The target was the ATP-dependent RNA helicase DbpA from Pseudomonadota.

Target sequence: MGSEPEWHTLGSLQSGNEAPLVPPMVTLQILGGRKEKIRPGDVLGALTGEAGFTREQVGKITVTDQSTYVAVARDIAADAVRKLSAGKVKGKVVKVRALRD

Starting antibody Fv, numbered sequentially along each chain: VH: QVQLVESGGGVVRPGRSLRLSCAASGFTLSKYHMNWVRQAPGKGLEWVAYIRLKGDKKYYRDSVKGRFTISRDDSKNTLYLQMNSLRTEDTAVYYCAREGYSGSSDDSDYFGMNVWGLGTTVTVSS VL: DIVMTQSPLSLSVTPGEPASISCRSSQSLDRGGRMYVVDWYLQKPGHSPQLLIYLTSERASGVPDRFSGSGSGTEYTLKISRVEAEDVGVYYCMQWLPYPLTFGQGTKLEIK

Here is the predicted structure of the unmutated complex.
Amino acid sequence: MGSEPEWHTLGSLQSGNEAPLVPPMVTLQILGGRKEKIRPGDVLGALTGEAGFTREQVGKITVTDQSTYVAVARDIAADAVRKLSAGKVKGKVVKVRALRD
Amino acid sequence: QVQLVESGGGVVRPGRSLRLSCAASGFTLSKYHMNWVRQAPGKGLEWVAYIRLKGDKKYYRDSVKGRFTISRDDSKNTLYLQMNSLRTEDTAVYYCAREGYSGSSDDSDYFGMNVWGLGTTVTVSS
Amino acid sequence: DIVMTQSPLSLSVTPGEPASISCRSSQSLDRGGRMYVVDWYLQKPGHSPQLLIYLTSERASGVPDRFSGSGSGTEYTLKISRVEAEDVGVYYCMQWLPYPLTFGQGTKLEIK
């Protein structure tokens, strides 16, 4: 819920069963979901098309009735919010924000 | 109208170099990620290399890393594959392929490699 | 690397009859939201590959509706409801969850 702390704890905080740190993901919220006929492929296409991100920079996509959540690599999160907000998803202008874990 | 045409293939001895070109027409190359895929005689498809639309990220299959370099010249609407230190195992037809996505009047949101070139044959033999 | 295993590797079909080709991946291809990142390609004799199906079940532009794709997890299927003569060729599944992109071995479809 609250703000996401910076990486103040180094490798010594390694969780058990967790994989080694890959680029951490940030969840973006898109205001729009099944009610707007948004599908995961619409979100993937918006990010990997004109926005220009790679398929590996886009993680899990979850579509709910009213919102869509997409994981993106942390190093592209601000850029992805800007580009999705300035562009279209399923041909529609949408509001997008990054969520804090 | 949308077309990819490869050139630069040929017959060479092991250890030599070739540069393949892939000329795009009917669309703007700078808007697309691109791939090279090869097919050895009588064999299946094998992905070789990828380049991001900005040219700043490149991935290679392990067997060609350090020997092959993918590049693009968007001012010429052309994709390249520089192949150095060629081996007999590199013998194949080489295709360039456009990675598809929505962003046009098409009704698709994202789709796979939707435009393939005609292929150019590379034969590496002693 | 993710291994894609096709079955069968060869298929001989009487025209008008259905055909089914399966593809098994060495790990789940779920990209989240039940989006499974498998494409299917057809290479007709003497031609370049062409996209048939993307995202497991979406037909590419111009592909007849007798072609359908399905699957989830590690199991994926391409079906042709009524095989026609122009369907002859080699069918490949491909995954694009991580690099390297990997294809199945191919399934050769022939007409009886």
């Amino acid at each position: 819920m609250g703000s996401e702390p910076e990486w103040h704890t180094l490798g010594s905080l390694q969780s058990g069963n967790e994989a080694p740190l890959v680029p951490p993901m940030v969840t973006l919220q898109i205001l729009g979901g099944r009610k707007e006929k948004i599908r995961p492929g619409d979100v993937l296409g918006a990010l990997t098309g004109e926005a220009g991100f790679t398929r590996e920079q886009v993680g899990k996509i979850t579509v709910t009735d009213q919102s869509t959540y997409v994981a993106v690599a942390r190093d592209i999160a601000a850029d992805a919010v800007r580009k999705l907000s300035a562009g279209k998803v399923k041909g529609k202008v949408v509001k997008v924000r990054a969520l804090r874990d | 109208q949308v077309q990819l045409v490869e050139s630069g293939g040929g017959v060479v001895r092991p250890g030599r170099s070739l540069r393949l070109s892939c000329a795009a027409s009917g669309f703007t190359l700078s808007k697309y990620h691109m791939n090279w895929v090869r097919q050895a005689p009588g064999k299946g498809l094998e992905w070789v290399a990828y380049i991001r639309l900005k040219g700043d990220k490149k991935y290679y299959r392990d067997s060609v890393k350090g020997r092959f370099t993918i590049s693009r010249d968007d001012s010429k609407n052309t994709l390249y594959l520089q192949m150095n230190s060629l081996r007999t195992e590199d013998t194949a037809v080489y295709y360039c392929a456009r990675e598809g996505y929505s962003g046009s009047s098409d009704d698709s949101d994202y789709f796979g490699m939707n435009v393939w070139g005609l292929g150019t044959t590379v034969t590496v033999s002693s | 690397d993710i291994v894609m295993t096709q079955s069968p590797l060869s298929l001989s079909v009487t025209p008008g009859e259905p055909a089914s080709i399966s593809c098994r991946s060495s790990q789940s291809l779920d990209r989240g939201g039940r989006m499974y990142v498998v494409d299917w390609y057809l290479q007709k004799p003497g031609h370049s590959p062409q996209l048939l199906i993307y995202l497991t079940s979406e037909r590419a532009s111009g592909v007849p509706d007798r072609f359908s794709g399905s699957g989830s997890g590690t199991e994926y299927t391409l079906k042709i409801s009524r095989v026609e003569a122009e369907d002859v060729g080699v069918y490949y599944c491909m995954q694009w969850l991580p690099y390297p992109l990997t294809f199945g071995q191919g399934t050769k479809l022939e007409i009886k």

All structures and outcomes were computed, and none was measured.

The first design combined heavy-chain E99->V with light-chain L55->F and L101->P. E99 had formed a salt bridge with target R55, while the two leucines had grazed target G41 and R55, respectively. The predicted outcome for engagement of the target was a loss. The variant could not be placed reliably. Removal of the charge pair was a plausible cause, although it was not tested alone.

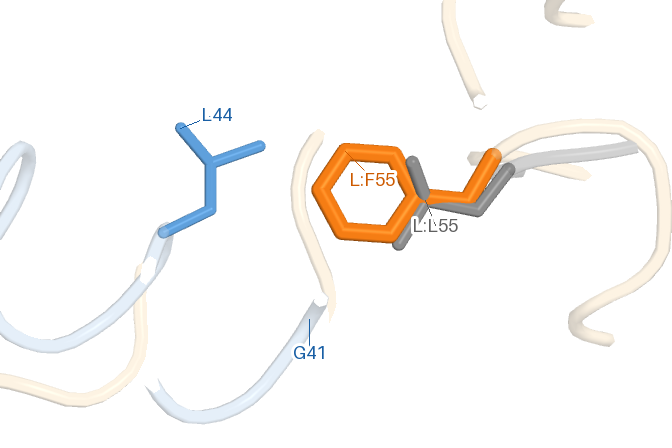
Light-chain L55->F, overlaid on the earlier pose near target G41 and L44, with the old side chain gray, the new one orange and target residues blue. Here and below, any dashes link polar atoms that lie close in one sampled model; some don't hold up in repeat predictions, and the text doesn't count them.

The second design made only light-chain E58->D, shortening an acidic side chain that had no persistent target contact. In this variant, the modelled hold on the target was weaker than that of the starting design. No dependable pose emerged, and the contacts did not explain the loss.

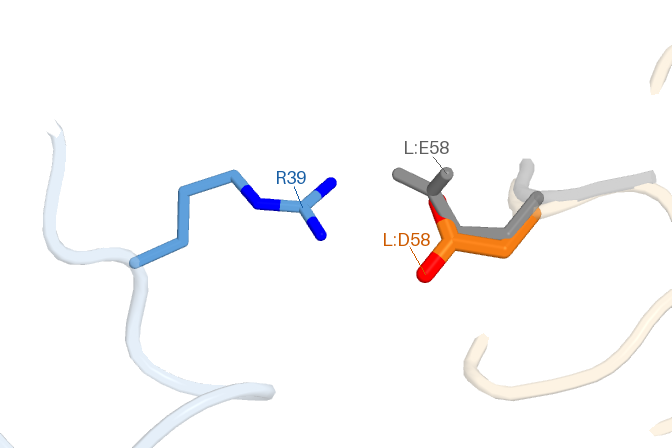
Light-chain E58->D, overlaid on the earlier pose near target R39.

The third design carried heavy-chain K54->R, at another position without a lasting contact. Affinity was predicted to fall. The positive charge was conserved, and the placement was too uncertain to suggest a reason.

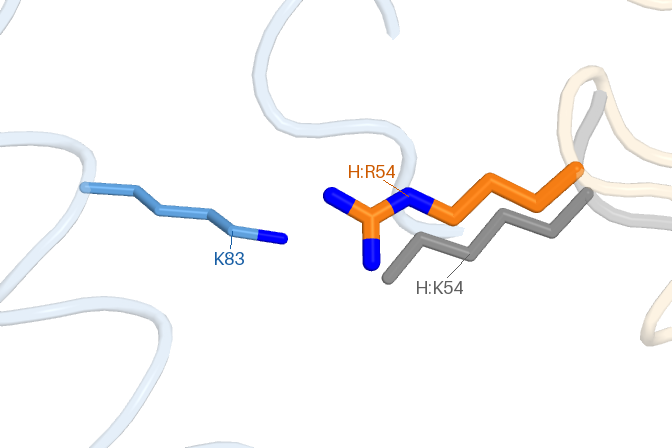
Heavy-chain K54->R, overlaid on the earlier pose near target K83.

The fourth design joined heavy-chain K54->D and K57->Y to light-chain G33->M and W96->Q. K54 had lacked a steady partner, K57 had brushed target T54, G33 had grazed target K60 and I61, and W96 had rested against target L44 and R55. The computed outcome for engagement was a large loss, leaving the starting design as the running best. No reliable pose was found. Loss of the broad tryptophan ring may have contributed, but its share could not be separated.

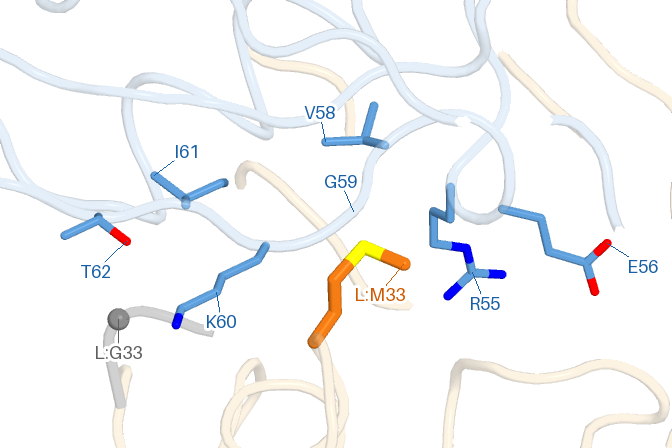
Light-chain G33->M, overlaid on the earlier pose near target V58, G59, K60 and I61.

The fifth design introduced heavy-chain S104->G with light-chain R31->F, R34->E and M35->L. S104 and R34 had made no steady contact, R31 had skimmed target E56, and M35 had lain against target P40, L44 and I61. The predicted hold was stronger, and this variant became the running best. Light-chain F31 settled against target L44 and V58, L35 retained target P40, and E34 remained free. Heavy-chain G104 grazed target G91, R52 gained a hydrogen bond to the target F53 backbone, and K57 leaned on target T54. An aromatic ring probably suited the hydrophobic patch better than arginine, though no change was isolated.

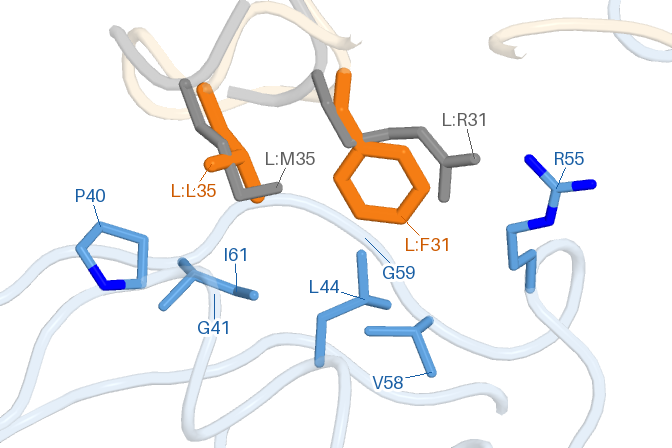
Light-chain R31->F and M35->L near target P40, L44 and V58, with the old binder overlaid on the new pose.

The sixth design added light-chain G32->A, where glycine had only brushed target K60 and I61. Affinity was predicted to rise, and the change was kept. A32 packed against target I61 and formed a backbone-to-backbone hydrogen bond with it. Light-chain L35 reached target L44, while F31 exchanged target V58 for R55. The methyl group likely added packing and steadied the loop for backbone pairing with the target strand.

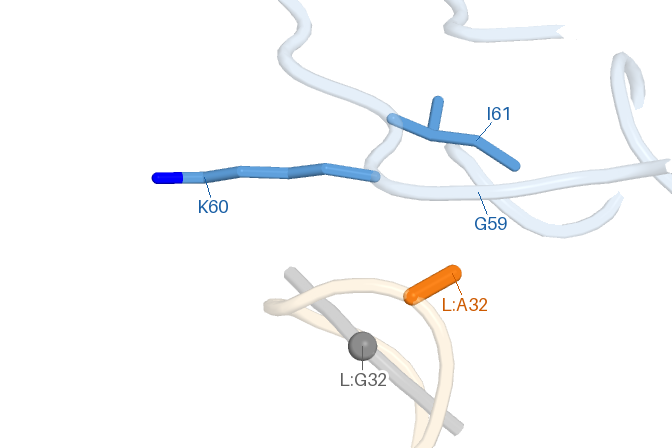
Light-chain G32->A beside target G59, K60 and I61.

The seventh design combined heavy-chain S102->Q and F111->I with light-chain P98->Y. S102 had contacted target G45, F111 had covered target G41, L44 and G45, and P98 had lacked a regular partner. The modelled effect on engagement was a large loss. The complex had no trustworthy pose. Glycines leave a helix backbone exposed, so a flat ring may have fitted there better than branched isoleucine, although either larger replacement could also have interfered.

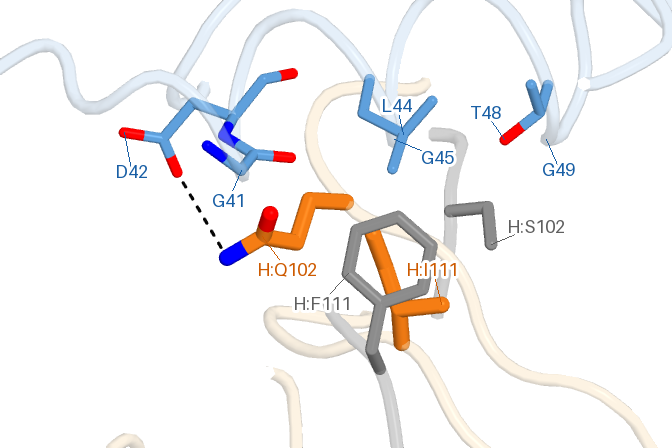
Heavy-chain S102->Q and F111->I near target G41, L44, G45 and G49.

The eighth design made heavy-chain L53->I, K57->V and D107->S. L53 had touched target G49 and K57 target T54, while D107 had no stable contact. The computed hold was stronger, making this the running best. In a shifted pose, S107 lay against target G41 and hydrogen-bonded to the side chain and backbone of target D42. I53 met target E50, and V57 lost contact. Heavy-chain S102 gained backbone pairing with target E50, and S105 with target K90 and G91, displacing the bond from heavy-chain G104. A small neutral donor probably approached the acidic target residue more readily than aspartate, but the three changes were tested only together.

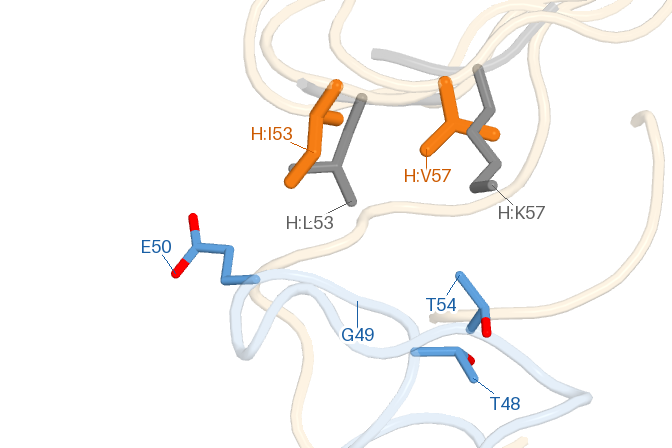
Heavy-chain L53->I and K57->V near target G49, E50 and T54.

The ninth design paired heavy-chain F111->T with light-chain A32->H. F111 had covered target G41, L44 and G45, and A32 had packed and hydrogen-bonded with target I61. Affinity was expected to fall sharply. No pose could be assigned with confidence. Threonine may have left the helix uncovered, histidine may have crowded the strand, or both.

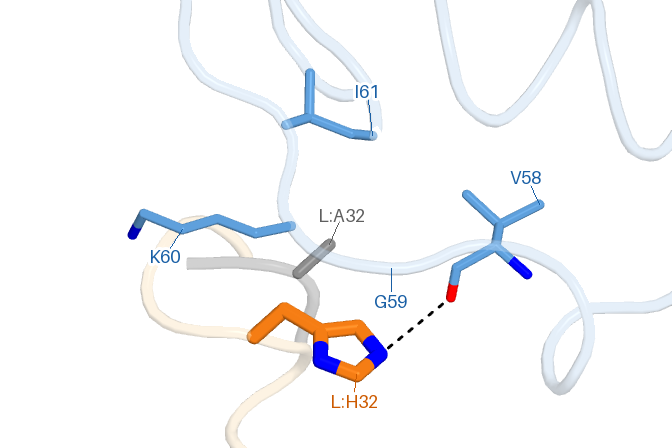
Light-chain A32->H beside target V58, G59, K60 and I61.

The tenth design carried heavy-chain R52->N and S102->G with light-chain Y99->R. R52 had hydrogen-bonded to the backbone of target G52 and F53, S102 had engaged target G49 and E50, and Y99 had rested on target R55. The predicted result for engagement was a large loss. N52 made no steady contact, G102 only skimmed the surface, and heavy-chain S105 lost its backbone bonds. Light-chain R99 formed a salt bridge with target E56 but sat near positively charged target R55. Repulsion and lost hydrogen bonds probably outweighed the new pairing.

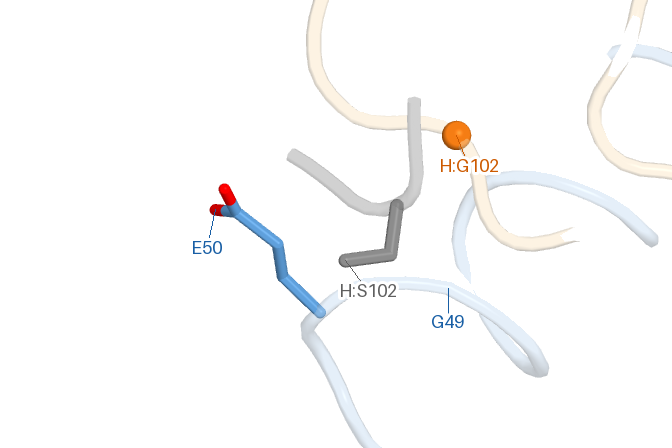
Heavy-chain S102->G near target G49 and E50.

The eleventh design combined heavy-chain G103->S and S107->D with light-chain A32->G. G103 had grazed target E50, while S107 and A32 had hydrogen-bonded to target D42 and I61, respectively. In this variant, the modelled hold was far weaker. The pose moved, D107 disengaged and G32 kept only glancing contacts, while S103 still grazed target E50. The two reversions were the likelier causes, since both removed hydrogen bonds.

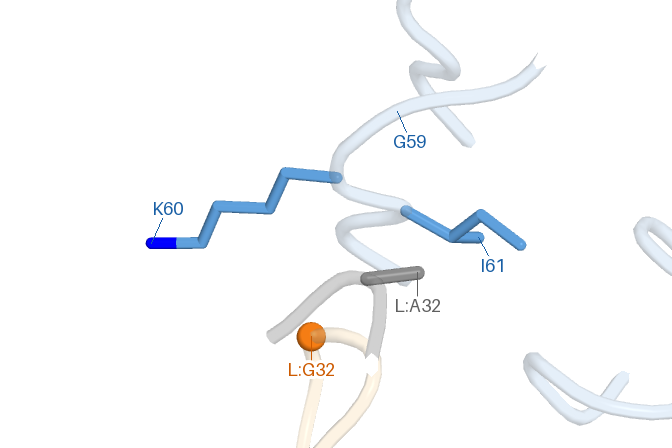
Light-chain A32->G beside target G59, K60 and I61.

The twelfth design made heavy-chain R52->N, S102->G and Y110->E with light-chain A32->G. Y110 had lain against target G45 and A46. R52 had bonded to the backbone of target G52 and F53, S102 to that of target E50, and A32 to that of target I61. Affinity was predicted to fall. The pose shifted, N52 and E110 had no steady partners, and both glycines made only faint contact. Lost backbone bonds again offered a likely explanation.

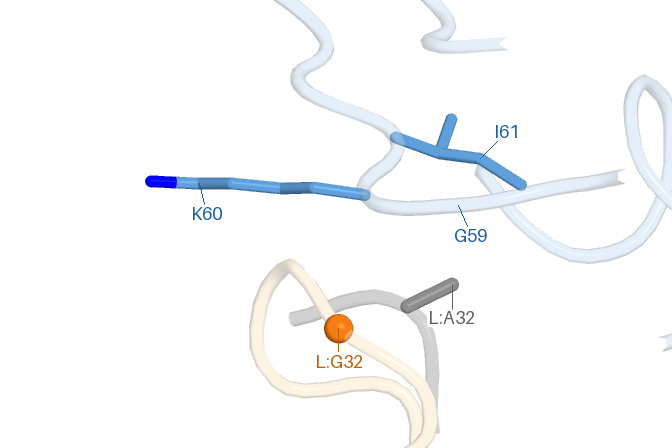
Light-chain A32->G with target G59, K60 and I61.

The thirteenth design tested heavy-chain Y110->F alone, removing the hydroxyl from the ring that had contacted target G45 and A46. The computed outcome for engagement was essentially no change, and the running best kept tyrosine. F110 lost steady contact as the pose shifted, and heavy-chain K31 and S102 gave up their bonds to target E50. New packing of heavy-chain Y101 against target G45 and G49 may have compensated.

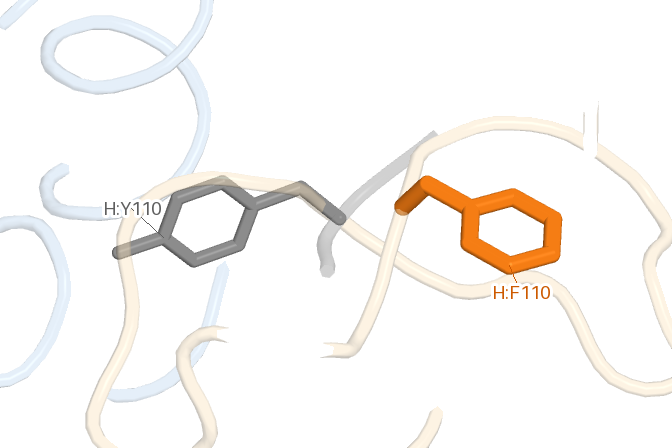
Heavy-chain Y110->F, with the old binder overlaid on the new pose and no target residue close enough to draw.

The fourteenth design paired light-chain V37->L and E58->D. V37 had no regular contact, whereas E58 had by then acquired a salt bridge with target R39. The predicted hold was stronger, and both changes were carried forward. D58 kept the bridge, and L37 grazed target R55. Light-chain F31 regained target V58, E34 reached target P40, and the L97 backbone hydrogen-bonded to target R55 as light-chain Y99 loosened from it. Since E58->D alone had been unfavorable earlier, the gain may have reflected leucine adjusting nearby loops, or an altered interface that now accommodated aspartate.

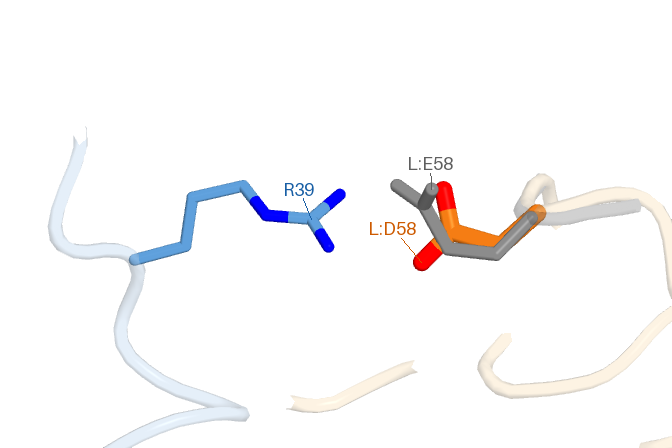
Light-chain E58->D near target R39.

The fifteenth design combined heavy-chain Y110->L and light-chain Y99->F. Y110 had rested on target G45, and Y99 had brushed target R55. Affinity was expected to fall. L110 contacted target G41 and D42 instead, F99 still brushed target R55, and light-chain E34 lost target P40. Leucine may have suited the helix less well than an aromatic ring, but neither change was isolated.

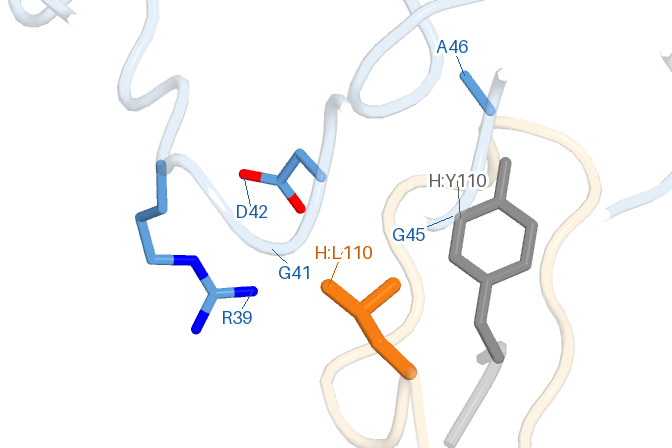
Heavy-chain Y110->L near target G41, D42, G45 and A46.

The fourteenth design was the best overall, with a confidently modelled interface and far better predicted binding than the start. It carried heavy-chain L53->I, K57->V, S104->G and D107->S, and light-chain R31->F, G32->A, R34->E, M35->L, V37->L and E58->D.

Final sequence: VH: QVQLVESGGGVVRPGRSLRLSCAASGFTLSKYHMNWVRQAPGKGLEWVAYIRIKGDVKYYRDSVKGRFTISRDDSKNTLYLQMNSLRTEDTAVYYCAREGYSGGSDSSDYFGMNVWGLGTTVTVSS VL: DIVMTQSPLSLSVTPGEPASISCRSSQSLDFAGELYLVDWYLQKPGHSPQLLIYLTSDRASGVPDRFSGSGSGTEYTLKISRVEAEDVGVYYCMQWLPYPLTFGQGTKLEIK

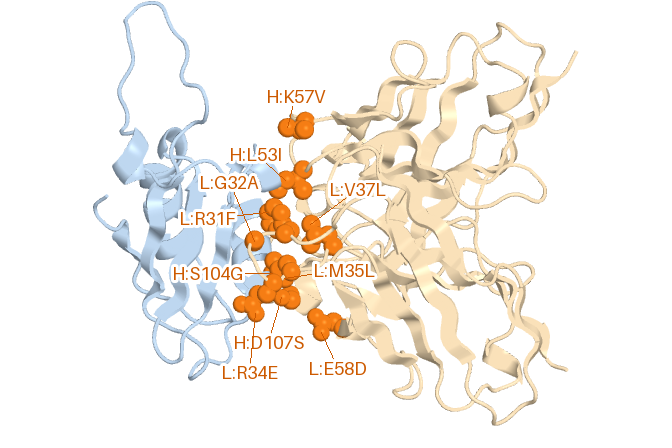
The final complex, with the target pale blue, the binder pale orange and side chains that differ from the start as orange spheres.

Overall, the predictions favored nonpolar cover for the target surface around P40, G41, L44 and G45, supplied by aromatic heavy-chain F111 and light-chain F31 together with aliphatic light-chain L35. Heavy-chain position 110 accepted tyrosine or phenylalanine. Small residues were favored where the backbones met: light-chain A32 against target I61, the only gain traced to a single change, and heavy-chain S102, S105 and S107 against target E50, K90 and D42, respectively. The favored interface also used the long heavy-chain R52 to reach the target backbone, light-chain W96 against target R55, and salt bridges from heavy-chain K31 to target E50 and from light-chain D58 to target R39.

The predictions disfavored aspartate at heavy-chain 107, smaller nonaromatic residues at heavy-chain 110 and 111 or light-chain 96, and glycine or histidine at light-chain 32. Near target R55, they also argued against removing heavy-chain E99 or placing arginine at light-chain 99. These cautions were inferred largely from designs that carried several changes at once.